# Minibinder variants against fatty acid binding protein 5

The target is fatty acid binding protein 5 from Sauria.

Target sequence: MAIDALLGKWCLVSSEGFEEYMKELGVGMAMRKMGSMAKPDVYIIKDGDTITIKTESTFKTSQFSFKLGEKFEENTLDGRKTQTLVSLKDDGSLIQEQEWDGKKTTITRKLVDGQLVVVSSVPLSDLQVLLVGSLKCNS

Starting binder sequence: MSRREVKRELRRFSPKQRLALTAMIFRYGADILVEPGVDSDRTVERLSDDNFEFLAMLVSVMVAEQ

Predicted starting complex, target first:
Amino acid sequence: MAIDALLGKWCLVSSEGFEEYMKELGVGMAMRKMGSMAKPDVYIIKDGDTITIKTESTFKTSQFSFKLGEKFEENTLDGRKTQTLVSLKDDGSLIQEQEWDGKKTTITRKLVDGQLVVVSSVPLSDLQVLLVGSLKCNS
Amino acid sequence: MSRREVKRELRRFSPKQRLALTAMIFRYGADILVEPGVDSDRTVERLSDDNFEFLAMLVSVMVAEQ
Repeated sequence: MAIDALLGKWCLVSSEGFEEYMKELGVGMAMRKMGSMAKPDVYIIKDGDTITIKTESTFKTSQFSFKLGEKFEENTLDGRKTQTLVSLKDDGSLIQEQEWDGKKTTITRKLVDGQLVVVSSVPLSDLQVLLVGSLKCNS
Repeated sequence: MSRREVKRELRRFSPKQRLALTAMIFRYGADILVEPGVDSDRTVERLSDDNFEFLAMLVSVMVAEQ
């Protein structure tokens, strides 16, 4: 399976792209400073058929576990209970589809030039947030 | 800020402000829905007190910078 390329620890090694993106969105210096304090680490771990995605940042740690192609109930940080399916596309992208109350969010994780890029689509529009990702850490 | 105040500010944010807030939240590893088109009142109502305080902090900084 192509999931092996996504496994490991992904560390944020530069904020340069993120700061420029926030400036384009009109964000002031205080908000950009708070973003630099986040320093997220993303772990993608496989144990048998179970995959865990864990995110550790300065203020929040979150994680969820799943098997590819098997729907499960996910409890999100904002209190939603979603029916979630995580699948792997032929191009190696990991697609997380969350459904609740007749709405749907899609989160895509993929490698772009050695970086893990996470993109989320919104339920009522096709707007996407491009979150420029982390480089693989040496641990 | 109170939950009522955060709801009011989120309703007034432009799409760019909603996207900036969304990107910030994702950078912290949180799945709190505030992007354009989302019913932000429901999001604020569903949050635990701890997760609400996190969102309120971000919203207050964005308001103060405007």

All structures and outcomes here come from computational prediction, and none is an experimental measurement.

## 1. E65→V

Near the binder's C-terminus, E65→V is predicted to be neutral, so the starting sequence remains the working design. The glutamate hydrogen-bonds to the target backbone from G28 to M31, where a helix begins. Valine cannot do this and only grazes target A30. Either those bonds add little, or new contacts elsewhere, such as binder E35 with the target L124 backbone, compensate.

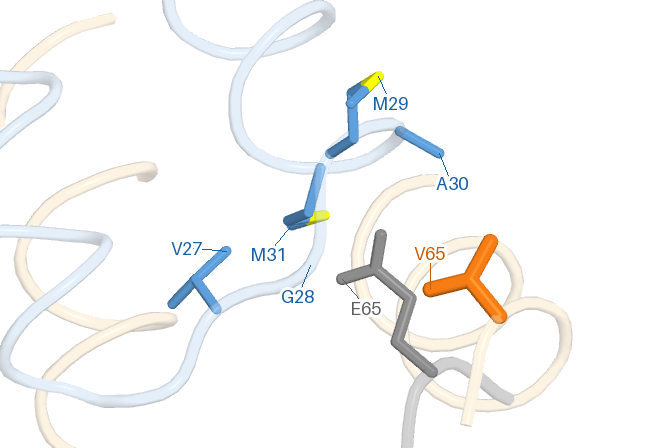
E65→V beside target G28 to M31, with the old side chain gray, the new one orange and target residues blue. Each close-up shows one of several predicted models, with close polar atoms joined by dashes; the description keeps to bonds found in a majority of the models.

## 2. L47→F

The loop edit L47→F is computed to be strongly unfavorable and is dropped. Leucine rests against target D78, whereas the phenylalanine variant cannot be placed reliably on the target. The ring may be too bulky here, but no contacts are available to confirm that.

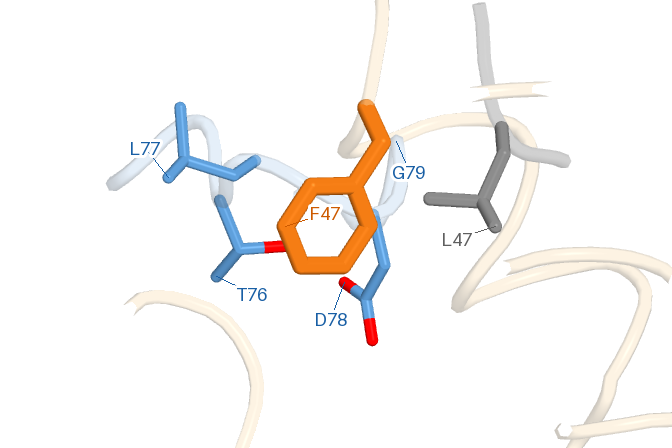
L47→F overlaid on the working design's pose, near target T76, L77, D78 and G79.

## 3. R27→L

With R27→L in binder helix 2, predicted binding is improved, and this variant becomes the working design. Arginine hydrogen-bonds to target S15 and the G35 backbone while lying against F18, G35 and A38. Leucine gives up the bonds, keeps the packing and adds target P40. This largely nonpolar patch probably suits a hydrocarbon side chain better than a charge that is costly to bury.

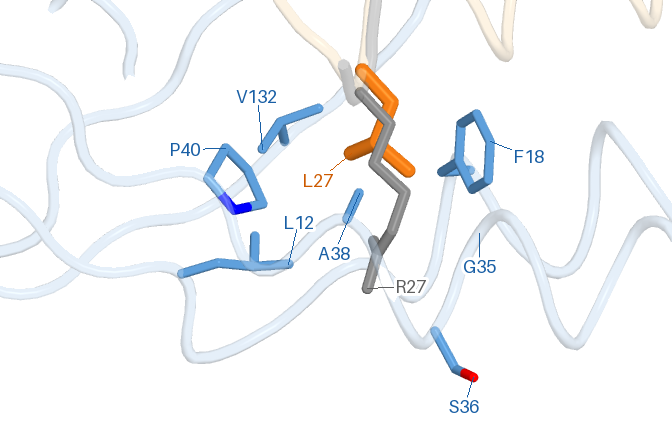
R27→L among target F18, G35, A38 and P40.

## 4. T43→V

T43→V, in binder helix 3, is predicted to be beneficial and is carried forward. Threonine only brushes target D78. Valine, similar in shape but with a methyl replacing the hydroxyl, packs against it, while binder L47 loses its contact there. A snugger fit against this target loop may explain the gain.

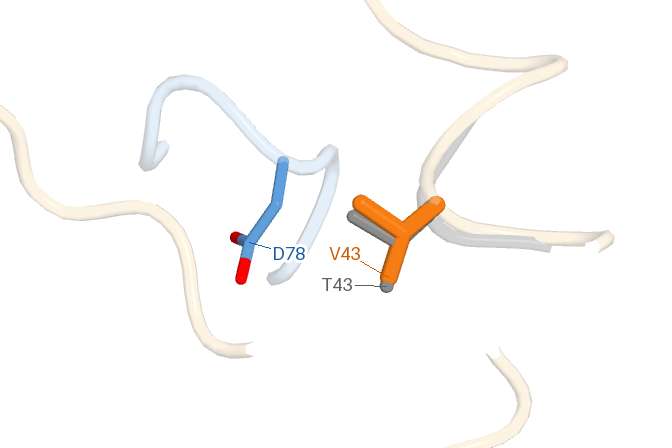
T43→V next to target D78.

## 5. F26→Y/F54→W

The pair F26→Y/F54→W ranks far lower and is not kept. Binder F26 lies against target I107, V118, S120 and L130; tyrosine instead hydrogen-bonds to S120 and shifts toward V129 and L131. In binder helix 4, tryptophan keeps F54's contact with target F59 but loses K60. Binder D31 also loses its salt bridge to target R80 and its hydrogen bond to Q98. The larger rings may unseat the binder, though neither edit can be blamed alone.

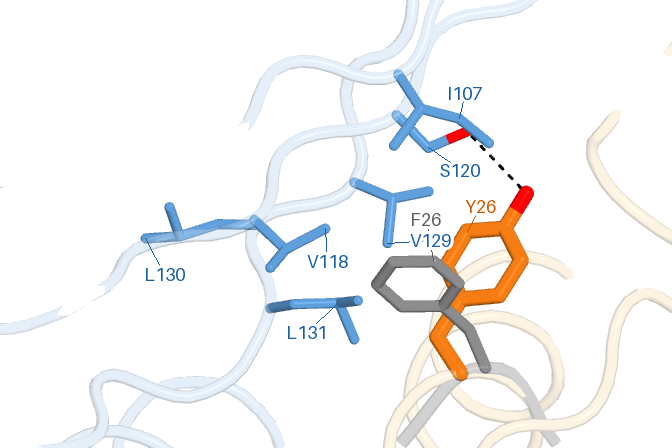
F26→Y with target I107, V118, S120 and V129 to L131.

## 6. N51→Q/E65→D

Predicted binding is sharply reduced by N51→Q/E65→D, leaving the working design as it is. In binder helix 4, N51 hydrogen-bonds to target K60, while the longer glutamine lies against target L77 instead. Aspartate at 65 preserves the bonds to the target backbone at G28, A30 and M31. The contacts point toward position 51, but this pair cannot separate the effects.

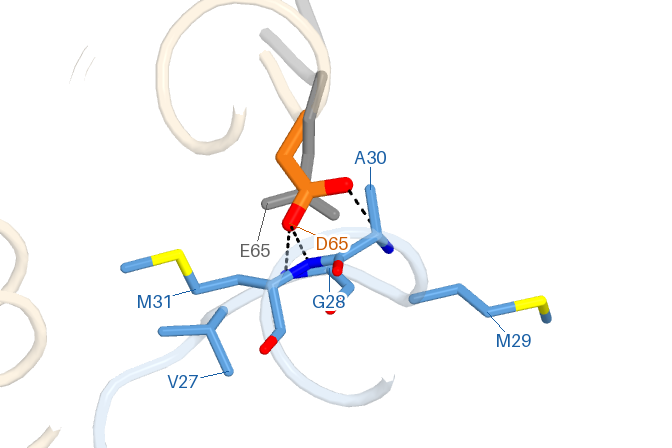
E65→D beside target G28, A30 and M31.

## 7. F26→L/F54→L

F26→L/F54→L is predicted to be strongly deleterious and is set aside. L26 loses target I107 and V118 and only skims S120 and L130. L54 loses target K60 and scarcely reaches F59. Leucine is still hydrophobic, but it seems too short to reach these surfaces, and each position's share of the loss is unknown.

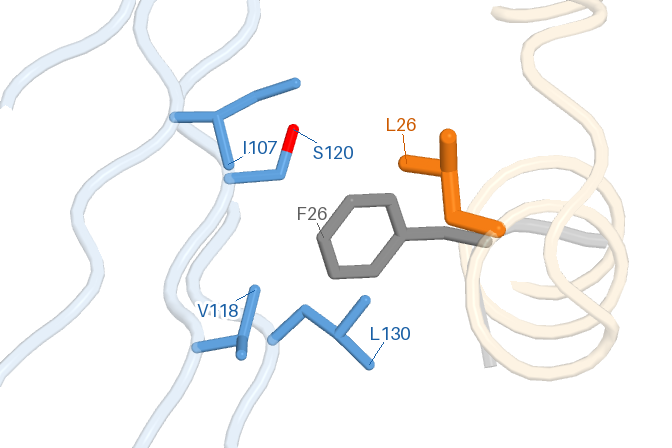
F26→L facing target I107, V118, S120 and L130.

## 8. D31→H/M57→F

D31→H/M57→F ranks much lower, and neither edit is retained. From the binder loop after helix 2, D31 packs against target T76, forms a salt bridge with R80 and hydrogen-bonds to Q98, despite the nearby negative charge of E74. Histidine loses all of this and touches target I107 instead. In binder helix 4, phenylalanine keeps M57's contact with target M34 but not F59. Losing the charge pair is a plausible cause, although either edit could contribute.

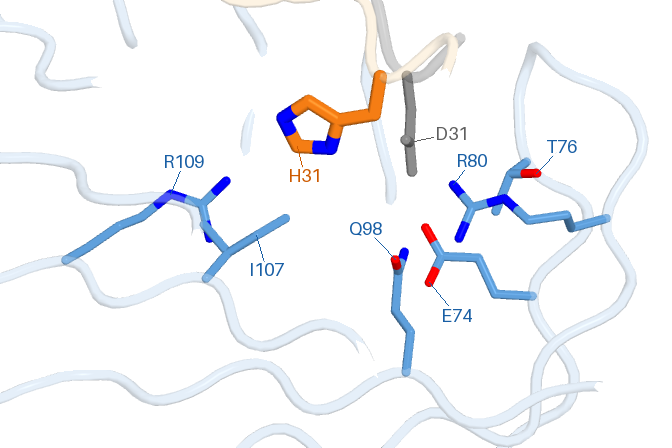
D31→H among target E74, T76, R80, Q98 and I107.

## 9. D31→E

On its own, D31→E is computed to be unfavorable and is not adopted. Glutamate keeps the links to target R80 and Q98 and stays near E74, but no longer packs against T76. Binder I32 loses target L77, and binder V43 loses target D78. The extra methylene probably displaces the binder loop, suggesting that length matters here as well as charge.

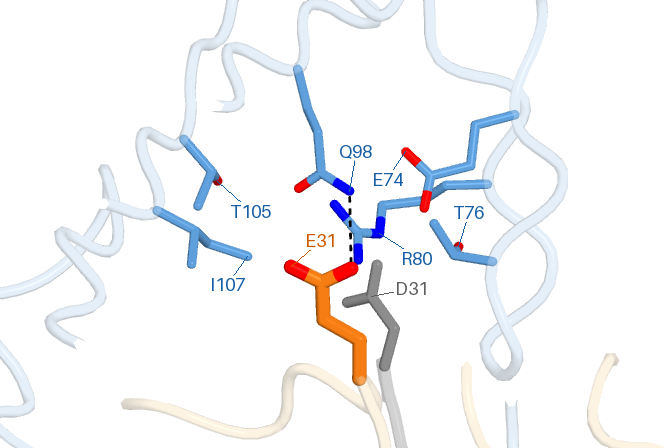
D31→E with target E74, T76, R80 and Q98.

## 10. N51→Q

N51→Q alone causes a large fall in predicted binding and is discarded. Asparagine hydrogen-bonds to target K60, while the glutamine variant yields no dependable model of the complex. This edit could therefore account for the loss in variant 6. Both residues carry an amide, so the shorter reach is probably what suits the site.

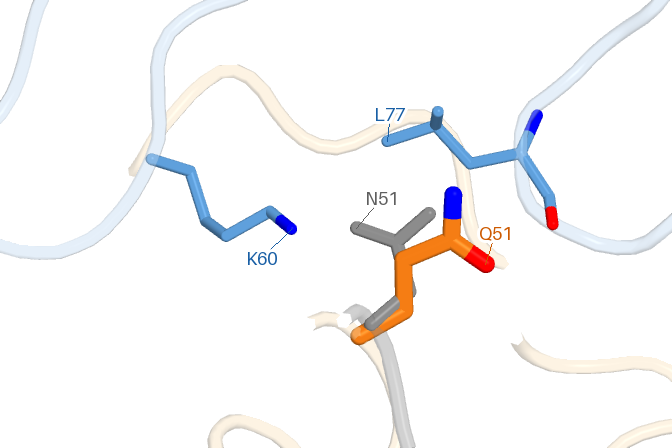
N51→Q near target K60 and L77.

## 11. F26→R/E65→D

F26→R/E65→D is predicted to be beneficial, and both edits join the working design. Arginine trades phenylalanine's nonpolar packing for a hydrogen bond to target S120. Aspartate keeps the backbone bonds to target G28, A30 and M31 and adds packing against A30; a carboxylate is a natural partner for the exposed amides at the start of a helix. Neither edit can take sole credit. Tyrosine also bonds to S120 in variant 5, so that bond is no guarantee of a gain.

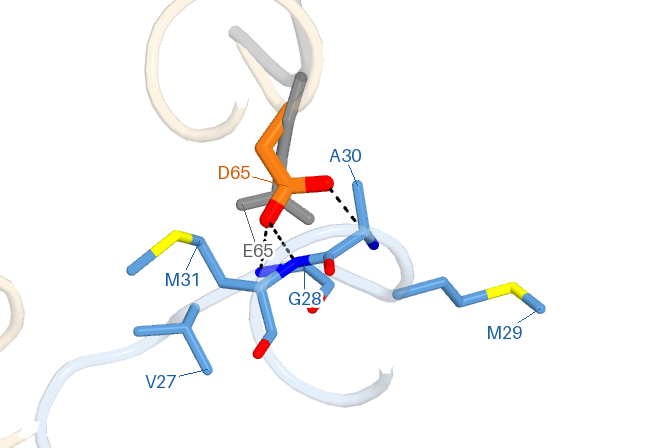
E65→D at target G28, A30 and M31.

## 12. P36→A

The binder loop edit P36→A ranks lower, so proline stays. Both residues make only marginal contact with target L124, and the contacts do not explain the result. Proline's rigidity may help hold the loop in shape.

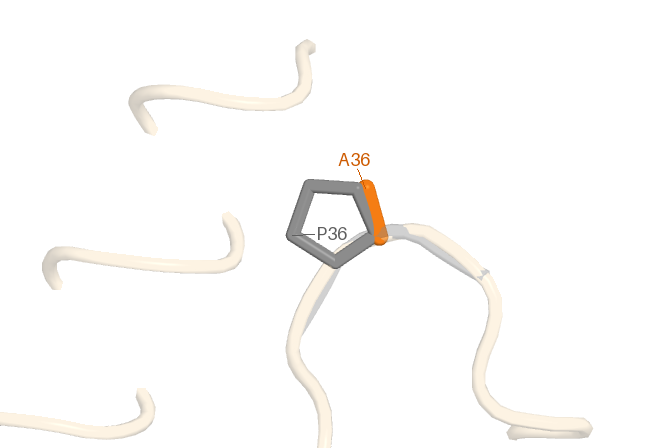
P36→A, with no target residue near enough to be shown.

## 13. D31→E

In the working design that now carries R26 and D65, D31→E is predicted to be strongly deleterious and is left out. The links to target R80 and Q98 survive, but packing against target T76, L77 and D78 is lost at binder positions 31, 32 and 43, respectively. The pattern matches variant 9 and does not explain why the penalty is larger.

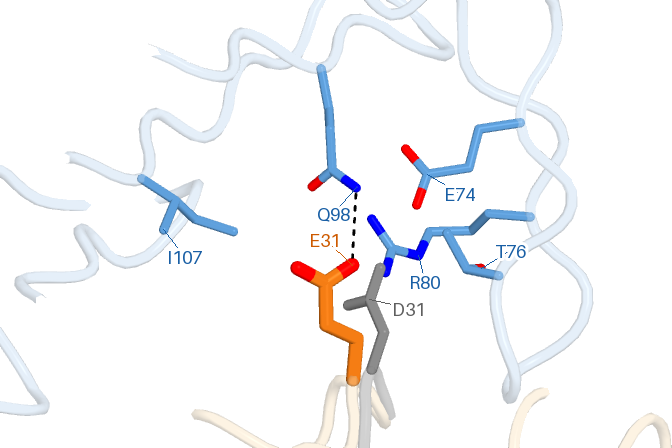
D31→E surrounded by target E74, T76, R80 and Q98.

## 14. D31→E/L58→A

Combining D31→E/L58→A greatly reduces predicted binding, and the working design stands. Glutamate brings the same losses along target T76 to D78. In binder helix 4, L58 only grazes target M31 and M34, while alanine packs against M34. Since D31→E is very costly alone, little can be concluded about position 58.

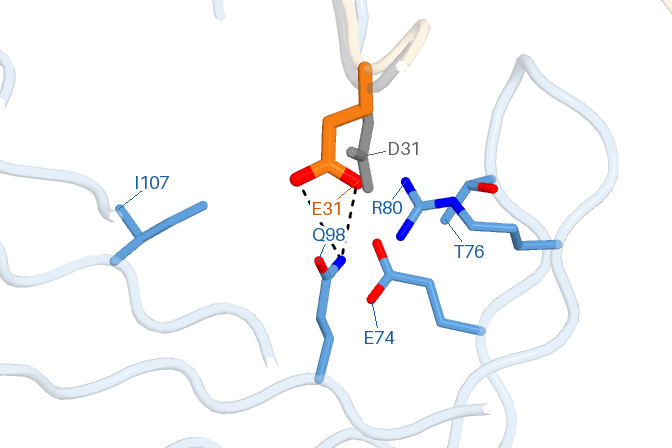
D31→E near target E74, T76, R80 and Q98.

## 15. I25→A/D31→E

I25→A/D31→E is computed to be unfavorable and is not carried forward. Position 25, in binder helix 2, has no consistent target contact with either side chain. Glutamate again keeps target R80 and Q98 and loses T76. The penalty is milder than in variant 13, and binder R26 and L27 gain contacts with target L130 and V132, respectively. Alanine may let the helix settle differently, but it is not tested alone.

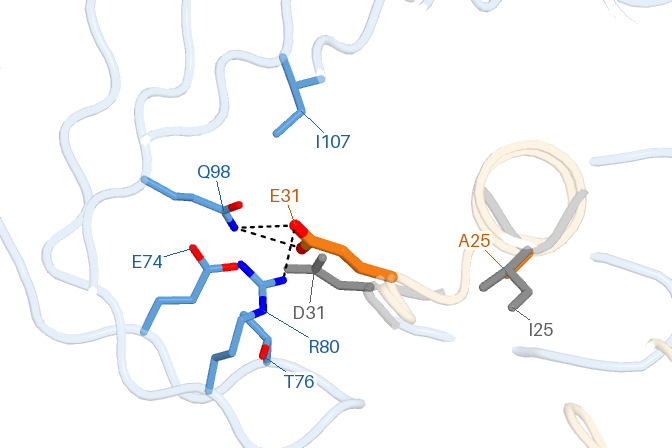
I25→A/D31→E with target E74, T76, R80, Q98 and I107.

## 16. D31→E/N51→Q

D31→E/N51→Q ranks far lower and is dropped. It lengthens both the binder side chain that meets target R80 and Q98 and the one that bonds to target K60. The binder's placement becomes too uncertain to read contacts from, which fits the predicted penalty of each edit alone.

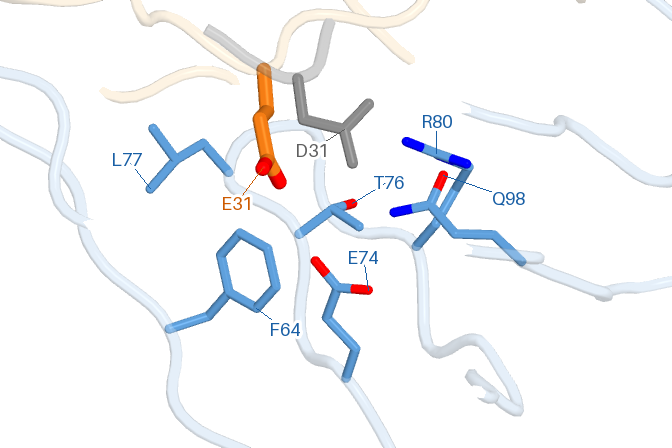
D31→E alongside target E74, T76, L77, R80 and Q98.

## The resulting design

The best design carries F26→R, R27→L, T43→V and E65→D. It ranks far above the starting binder, and its interface is predicted with confidence.

Final binder sequence: MSRREVKRELRRFSPKQRLALTAMIRLYGADILVEPGVDSDRVVERLSDDNFEFLAMLVSVMVADQ

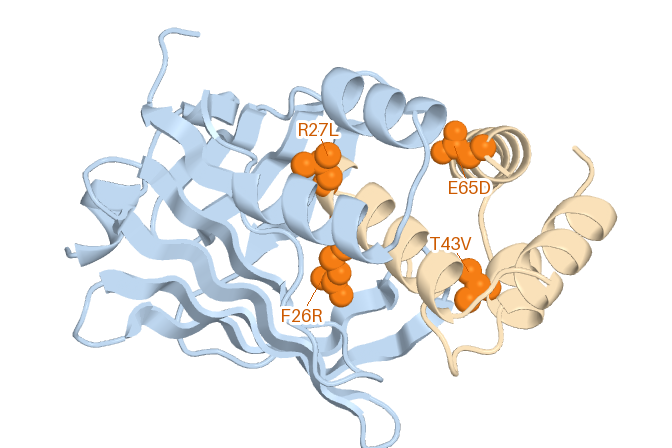
The whole final complex, with the target pale blue, the binder pale orange and the side chains that differ from the start as orange spheres.

## What the predictions favor for this target

The predictions favor nonpolar side chains against the target's helices. Binder L27 suits the patch formed by target F18, A38 and P40, while binder M24, Y28, F54, M57 and V61 cover target M31, M34 and F59. Against the target's L77–D78 loop, valine is preferred to threonine at binder position 43, with I32 and L33 packing nearby.

The most sensitive polar positions favor short side chains: binder D31 for target R80 and Q98, and binder N51 for target K60. Binder R26 at target S120 and binder D65 at the target backbone around A30 are favored as a pair, although position 65 also tolerates valine in the starting design.

The changes predicted to hurt are lengthening binder D31 or N51, even with the same functional group, putting phenylalanine at 47, and replacing P36 with alanine. Swapping the binder's phenylalanines at 26 and 54 together, for either larger aromatics or leucines, is also disfavored, as is D31→H/M57→F.